Designing a minibinder against a divergent 4Fe-4S mono-cluster protein

The target was a bacterial protein containing a divergent 4Fe-4S mono-cluster domain.

Target sequence: MKKAYEGKDVTVYFDSEVCIHSGHCVKSLPSVFDVKKRPWIEADGAEAEEVMRVIDGCPSGALSYERREANGTETSGT

The binder was a helical miniprotein of 90 residues.

Starting sequence: SSREVAAIIDLLDAVLTAMNLGEDAINTNLRYLREYARKFPRYARYLRRALRILKAVKRARRRGISPREMRRFMSRIRRVKREVLAEAAQ

Backbone model:
């Protein structure tokens, strides 16, 4: 089951059923991923392109995204 | 309500993530679990169970937790999530 965290330009998805045994990706962008806040994901905490870049570089697959934008939607790959 | 459940699931996902980060993140989420158990009485028994699990994780990390032991703790938190969702569906 995925949980959605909507931002102005990007929606971030988290799937807790995917194994996360390293905090490396979430540590890369603390303005977005901060387990000491509620909600713990703030999709507007960085520029959408940076959010997408960090998630694309994350090997676990627990994080994905869908871009909201005037000319279309960009999603993380397969 | 669905907003209550969404807030609880957000916290439990933060707990799953915090278990892998360190003691400061764990301590903060122990505080949130206590707060949410008071705030959402319908789900308090599940939240108190998550609290006990996260306390156990904190102790285990201090002794040197194995990856297998961490996976078992994570599975227990995932089960709490499923039970919250099942409670909400009733």
């Amino acid at each position: 089951m995925k949980k959605a965290y909507e931002g102005k330009d990007v929606t971030v998805y988290f799937d807790s059923e995917v194994c996360i045994h390293s905090g490396h990706c979430v540590k890369s962008l603390p303005s977005v991923f901060d387990v000491k806040k509620r909600p713990w994901i703030e999709a507007d905490g960085a520029e959408a392109e940076e959010v997408m870049r960090v998630i694309d570089g994350c090997p676990s697959g627990a994080l994905s995204y869908e871009r909201r934008e005037a000319n279309g939607t960009e999603t993380s790959g397969t | 309500s669905s907003r209550e459940v969404a807030a609880i699931i957000d916290l439990l996902d933060a707990v799953l993530t915090a278990m892998n980060l360190g003691e400061d993140a764990i301590n903060t989420n122990l505080r949130y679990l206590r707060e949410y158990a008071r705030k959402f009485p319908r789900y308090a028994r599940y939240l108190r169970r998550a609290l006990r699990i996260l306390k156990a994780v904190k102790r285990a990390r201090r002794r040197g937790i194995s990856p297998r032991e961490m996976r078992r703790f994570m599975s227990r938190i995932r089960r709490v999530k499923r039970e919250v969702l099942a409670e909400a569906a009733q």

The site on the target took in the strand residues Lys3, Tyr5 and Phe14, a loop around Ser16 and Glu17, a helix bearing Val26 and Lys27, and a loop from Val35 to Trp40. All structures and binding outcomes here were computed, and none was measured. Each round altered the running best, initially the starting design.

Round 1. With aspartate in place of Asn29, in helix 2, the binder was predicted to bind far less readily. Asn29 had hydrogen-bonded to the target's Arg38 and Val35 backbone, whereas the variant could not be placed with confidence. Aspartate lacks the amide's hydrogen-bond donor, which the backbone contact probably required. The mutation was dropped.

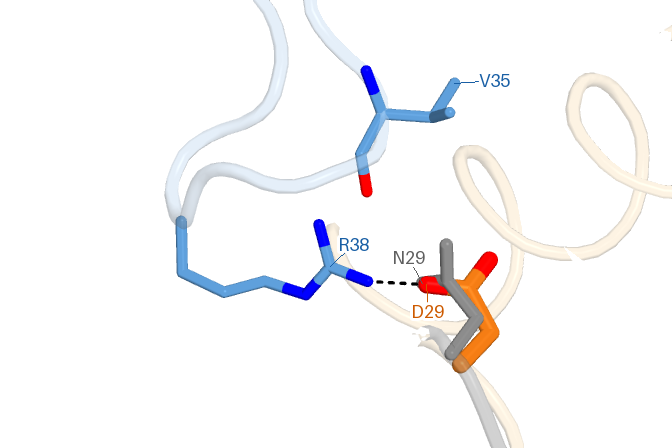
Aspartate in place of Asn29 near target Val35 and Arg38, with the old side chain gray, the new one orange and target residues blue. Here and below, any dashes link polar atoms that lie close in one sampled model; the description keeps to bonds found in a majority of the models.

Round 2. Introducing glutamate in place of Asp10, valine in place of Ala14 and glutamine in place of Arg82 gave a steep decline in predicted binding. Glu10 still bonded to target Tyr5, but traded a salt bridge with Arg38 for one with Lys3 and lost the bond to the Trp40 backbone. Val14 still lay against target Val35 and Trp40, while Gln82 gave up a salt bridge to target Glu17. The two larger side chains may have displaced helix 1, though no mutation was isolated. None was kept.

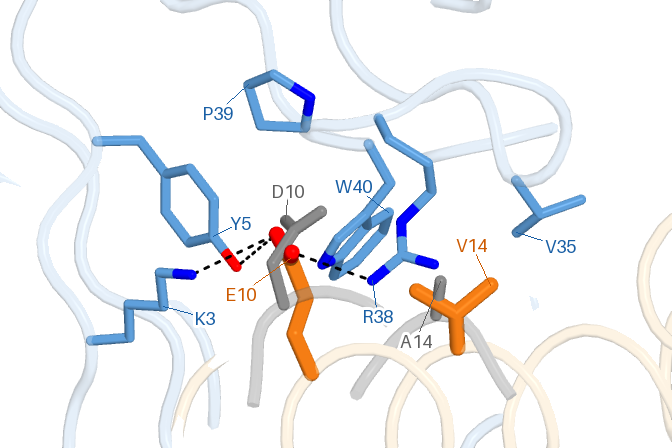
Glutamate in place of Asp10 and valine in place of Ala14, with target Lys3, Tyr5, Val35, Arg38 and Trp40.

Round 3. Modelling placed serine in place of Ala6, in helix 1, above the running best. Alanine had only grazed target Lys3, whereas serine hydrogen-bonded to it, suggesting that a hydroxyl supplied a polar partner with little added bulk. This became the running best.

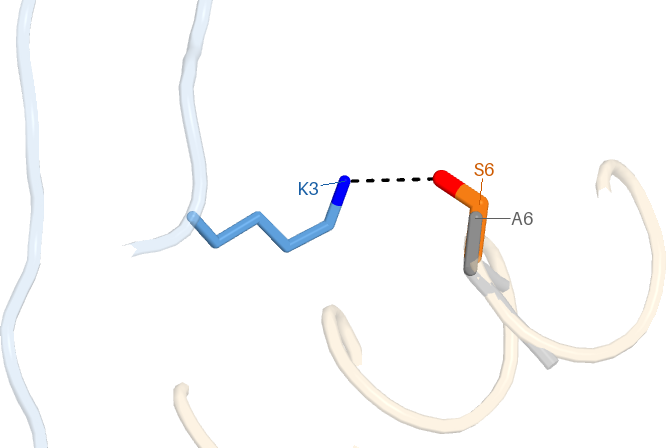
Serine in place of Ala6, with target Lys3.

Round 4. When tryptophan was put in place of Ala14, valine in place of Met74 and methionine in place of Leu85, the predicted verdict was severe impairment. No reliable complex emerged. The original residues had rested on target Val35 and Trp40, on Ile20, and on Met1, respectively. A bulky indole where a methyl group had fitted was a plausible but unproven cause. All were discarded.

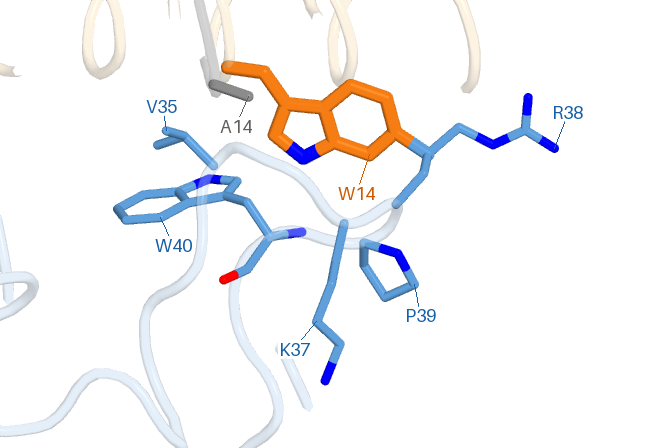
Tryptophan in place of Ala14, with target Val35 and Lys37 to Trp40.

Round 5. Carrying glutamate in place of Ile9, serine in place of Asp13 and asparagine in place of Asp24, the binder was expected to bind about as before. Glu9 had less contact with target Lys3, and Asn24 lost a marginal contact with target Lys36. Ser13 stayed on target Phe14 and added hydrogen bonds to Tyr5 and Trp40. Gains and losses may have cancelled, and the running best stood.

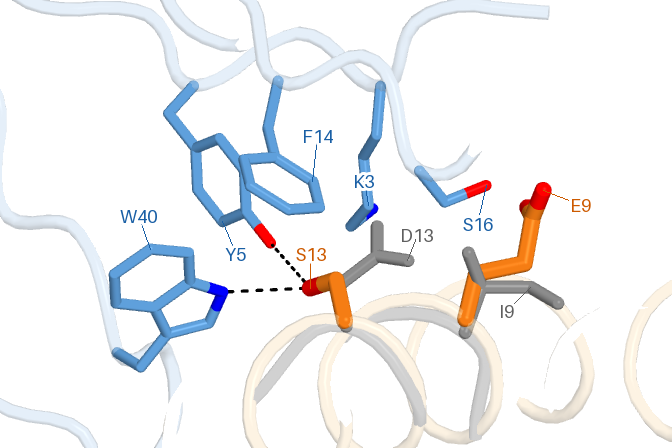
Serine in place of Asp13 and glutamate in place of Ile9, with target Lys3, Tyr5, Phe14 and Trp40.

Round 6. Introducing tyrosine in place of Leu21, in the loop after helix 1, brought a decline in computed binding. Both side chains lay against target Val26, Lys27 and Val35, so local contacts did not explain it. A few contacts elsewhere lapsed, perhaps because the larger ring shifted the binder. Leucine stayed.

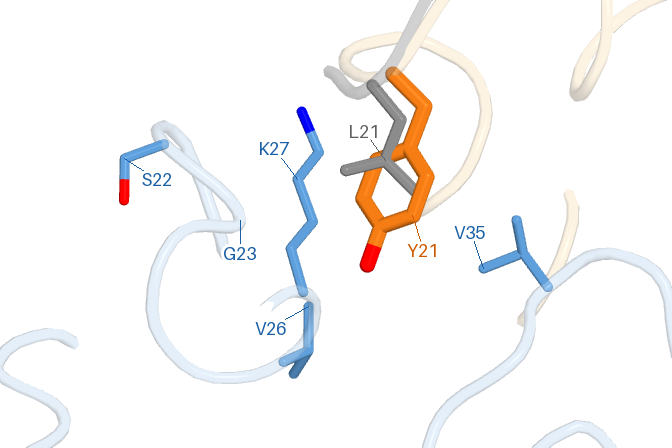
Tyrosine in place of Leu21, with target Val26, Lys27 and Val35.

Round 7. Prediction put lysine in place of Ala25, aspartate in place of Thr28 and glutamate in place of Tyr36, taken together, far below the running best. The variant's position on the target was uncertain. Along helix 2, Ala25 had skimmed target Val35 and Lys36, Thr28 had leaned on Lys36, and Tyr36 had brushed Arg38. Lys25 may have crowded or repelled this basic loop, but the effects could not be separated. None was retained.

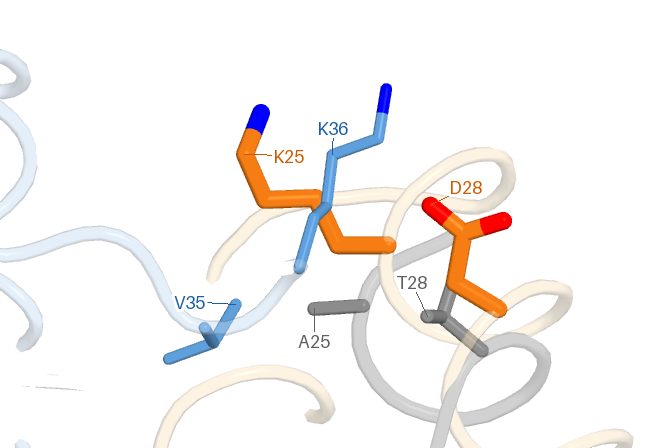
Lysine in place of Ala25 and aspartate in place of Thr28, with target Val35 and Lys36.

Round 8. When glutamine was put in place of Ala14, the modelled verdict was heavy impairment. Gln14 gained hydrogen bonds to target Arg38 and the backbone of Val35 and Lys37. However, the binder's Ser6 lost its bond to target Lys3, and Asp10 its hold on target Pro39 and the Trp40 backbone. The added bulk apparently disturbed helix 1, costing more than the new bonds repaid. Alanine remained.

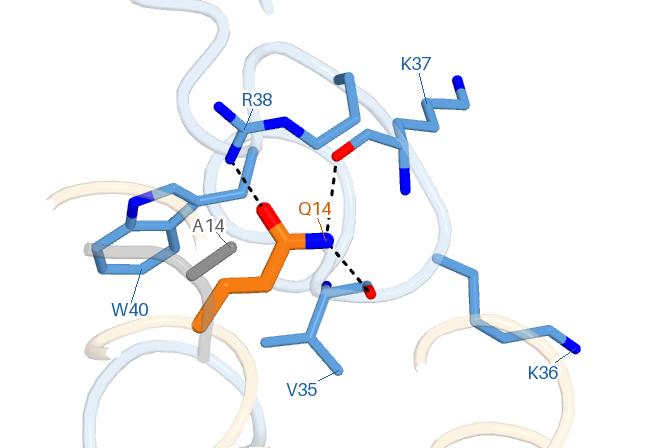
Glutamine in place of Ala14, with target Val35 to Arg38 and Trp40.

Round 9. With lysine in place of Arg78, in helix 4, the binder was predicted to bind much as before. Arginine had bonded to the target backbone at Ser16 and Val18 and lain against Glu17. Lysine kept only the Ser16 bond, so one long, basic donor seemed enough. The running best was unchanged.

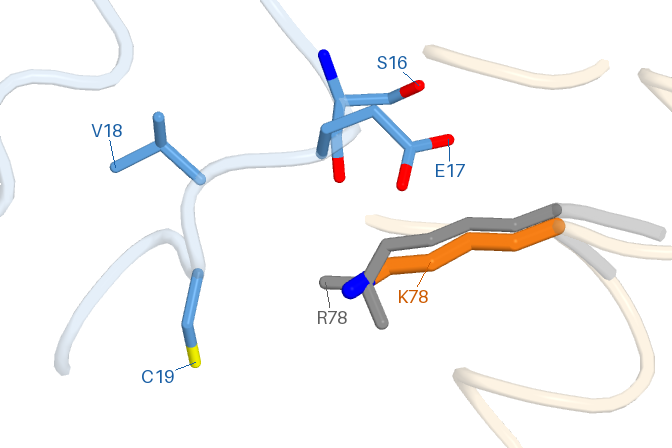
Lysine in place of Arg78, with target Ser16 to Cys19.

Round 10. Introducing methionine in place of Leu11, phenylalanine in place of Leu16 and phenylalanine in place of Tyr36 produced no clear shift in predicted binding. Met11 stayed on target Arg38, Phe16 reached target Phe14 as well as Ser16, and Phe36 lost a faint contact with Arg38. These positions appeared to tolerate hydrophobic exchanges, but none was adopted.

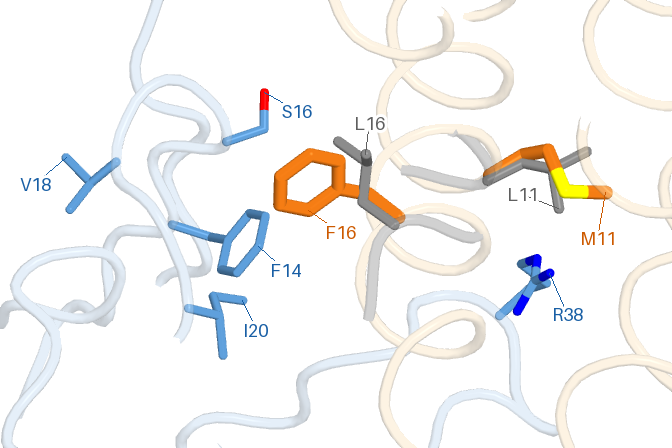
Phenylalanine in place of Leu16 and methionine in place of Leu11, with target Phe14, Ser16 and Arg38.

Round 11. In the model, isoleucine in place of Asp10 fell far below the running best. Aspartate had hydrogen-bonded to target Tyr5 and the Trp40 backbone, paired with Arg38 and touched Pro39. Isoleucine can make none of those polar bonds, which probably explained why no dependable binding arrangement was found. Aspartate was retained.

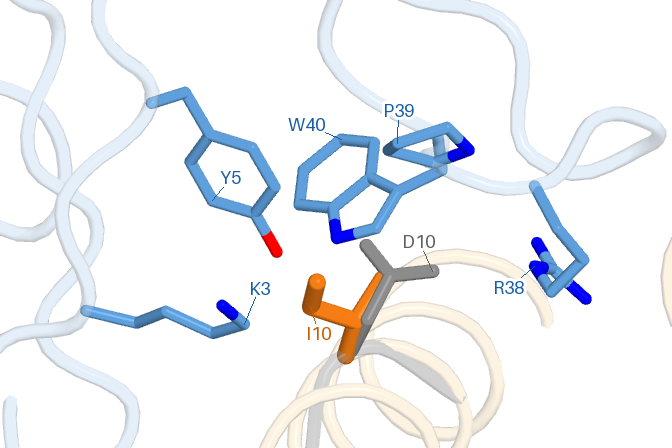
Isoleucine in place of Asp10, laid onto the earlier design's pose, with target Tyr5 and Arg38 to Trp40.

Round 12. When serine was put in place of Arg82, in helix 4, the computed verdict was essentially no change. The salt bridge to target Glu17 disappeared with nothing replacing it. That pair evidently contributed little, making its loss an unlikely explanation for round 2. The running best stood.

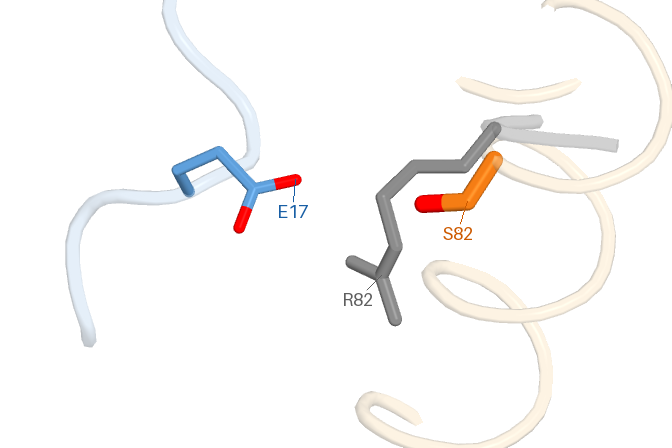
Serine in place of Arg82, with target Glu17.

Round 13. Bearing aspartate in place of Tyr32, lysine in place of Arg61 and isoleucine in place of Lys81, the binder was expected to bind more readily. Asp32 gave up tyrosine's contacts with target Lys36 but formed a salt bridge with target Arg38, as the binder's Asp10 lost its own. Position 61 made no lasting contact, and Ile81 forfeited a hydrogen bond to target Ser16. The new charge pair was a plausible, though not isolated, source of the gain. All three mutations entered the running best.

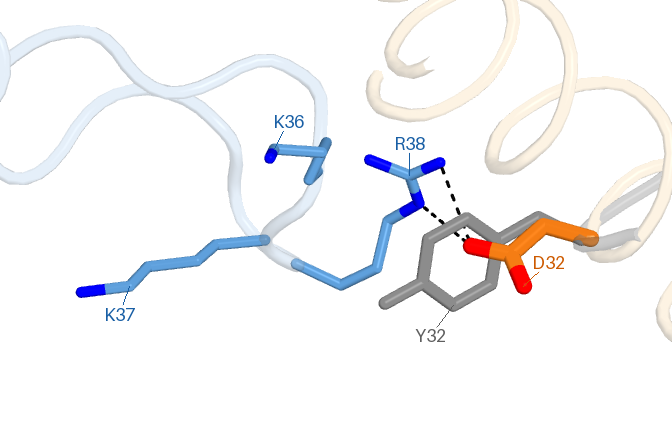
Aspartate in place of Tyr32, with target Lys36 to Arg38.

Round 14. Introducing glutamine in place of Leu11, methionine in place of Ala18 and tyrosine in place of Arg78 caused a sharp decline in modelled binding. No trustworthy placement resulted. Leu11 had scarcely met target Arg38, Ala18 had sat against target Val35, and Arg78 had bonded to the target backbone. Crowding at position 18 or loss of the basic donor could have contributed. All were set aside.

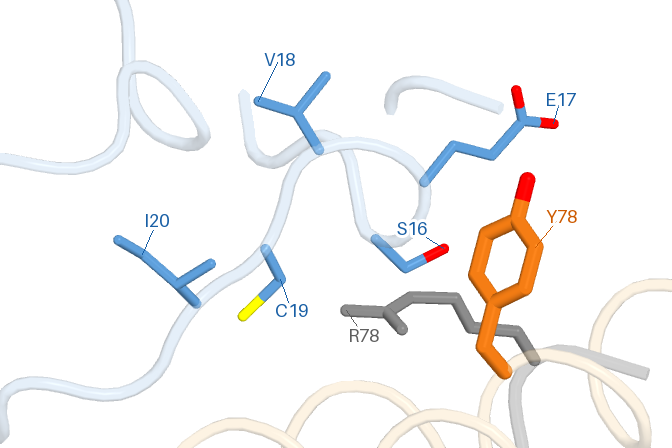
Tyrosine in place of Arg78, with target Ser16 to Ile20.

Round 15. Leucine in place of Ala18, in helix 1, was predicted to lie far below the running best. Leucine still touched target Val35, and only the binder's Thr17 contact with target Val26 was lost. So small a change hardly explained the drop, though a lack of room would fit both this result and round 14. Alanine was kept.

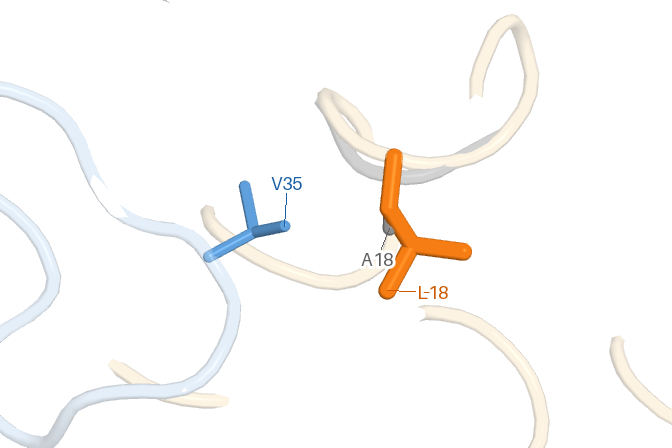
Leucine in place of Ala18, with target Val35.

Round 16. When glutamine was put in place of Leu11, glutamate in place of Ile81 and tryptophan in place of Leu85, the predicted verdict was marked impairment. Gln11 and Glu81 gained hydrogen bonds to target Arg38 and Ser16, respectively, and Trp85 stayed on target Met1. These contacts did not account for the result, although Gln11, shared with round 14, may have weakened the binder's own packing. None was carried forward.

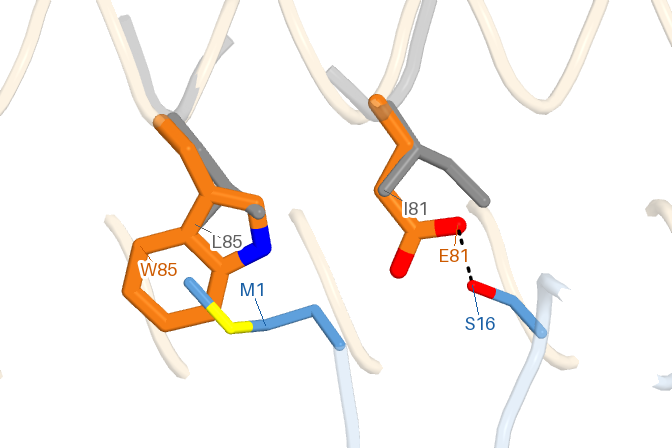
Tryptophan in place of Leu85 and glutamate in place of Ile81, with target Met1 and Ser16.

Round 17. With glutamine in place of Leu16, valine in place of Ile81 and tryptophan in place of Arg82, the binder was predicted to bind less readily. Gln16 left target Ser16 to bond with His21, Val81 remained marginal, and Trp82 replaced the salt bridge to target Glu17 with a hydrogen bond and packing. The binder's Arg78 also lost its bond to the target's Ser16 backbone. The cause remained unresolved, and the mutations were dropped.

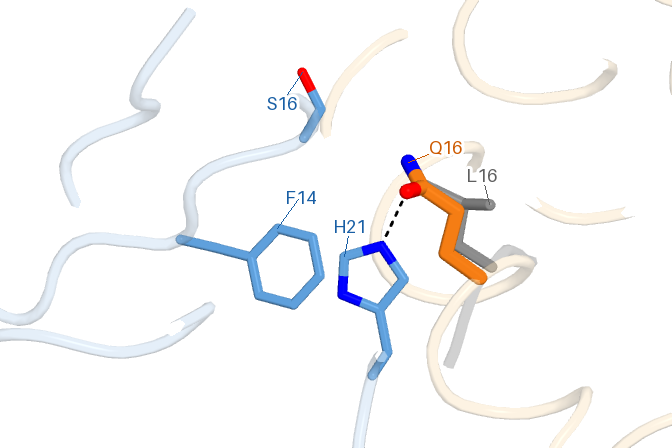
Glutamine in place of Leu16, with target Phe14, Ser16 and His21.

The best design overall came from round 13 and differed from the start at Ser6, Asp32, Lys61 and Ile81. Its interface was modelled with confidence, and it was predicted to bind better than the starting design.

Final sequence: SSREVSAIIDLLDAVLTAMNLGEDAINTNLRDLREYARKFPRYARYLRRALRILKAVKRAKRRGISPREMRRFMSRIRRVIREVLAEAAQ

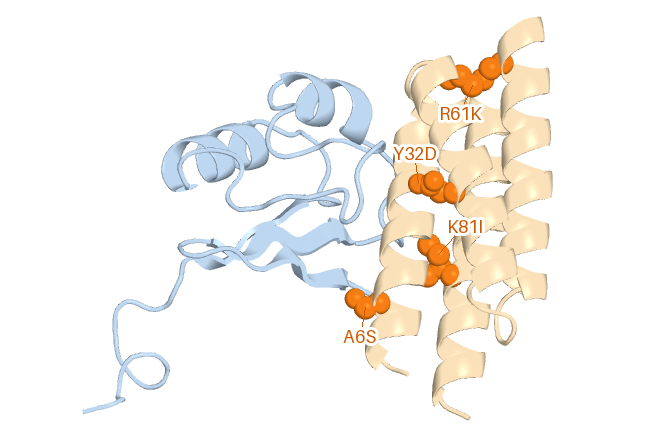
The final complex, with the target pale blue, the binder pale orange and side chains that differ from the start as orange spheres.

The predictions favored a close fit around the target's Val35 to Trp40 loop. On the binder, that meant alanine at positions 14 and 18, leucine over tyrosine at 21, aspartate at 10 for target Tyr5 and the Trp40 backbone, and asparagine at 29 for the Val35 backbone and Arg38. They also favored serine at 6 for target Lys3 and, less certainly, aspartate at 32 for target Arg38. Either arginine or lysine served at 78, while the salt bridge from 82 appeared dispensable. They weighed against extra bulk at 14 or 18, removing the polar group at 10 or the donor at 29, and, tentatively, making 11 or 16 polar. Added hydrogen bonds did not rescue designs that disturbed the existing fit.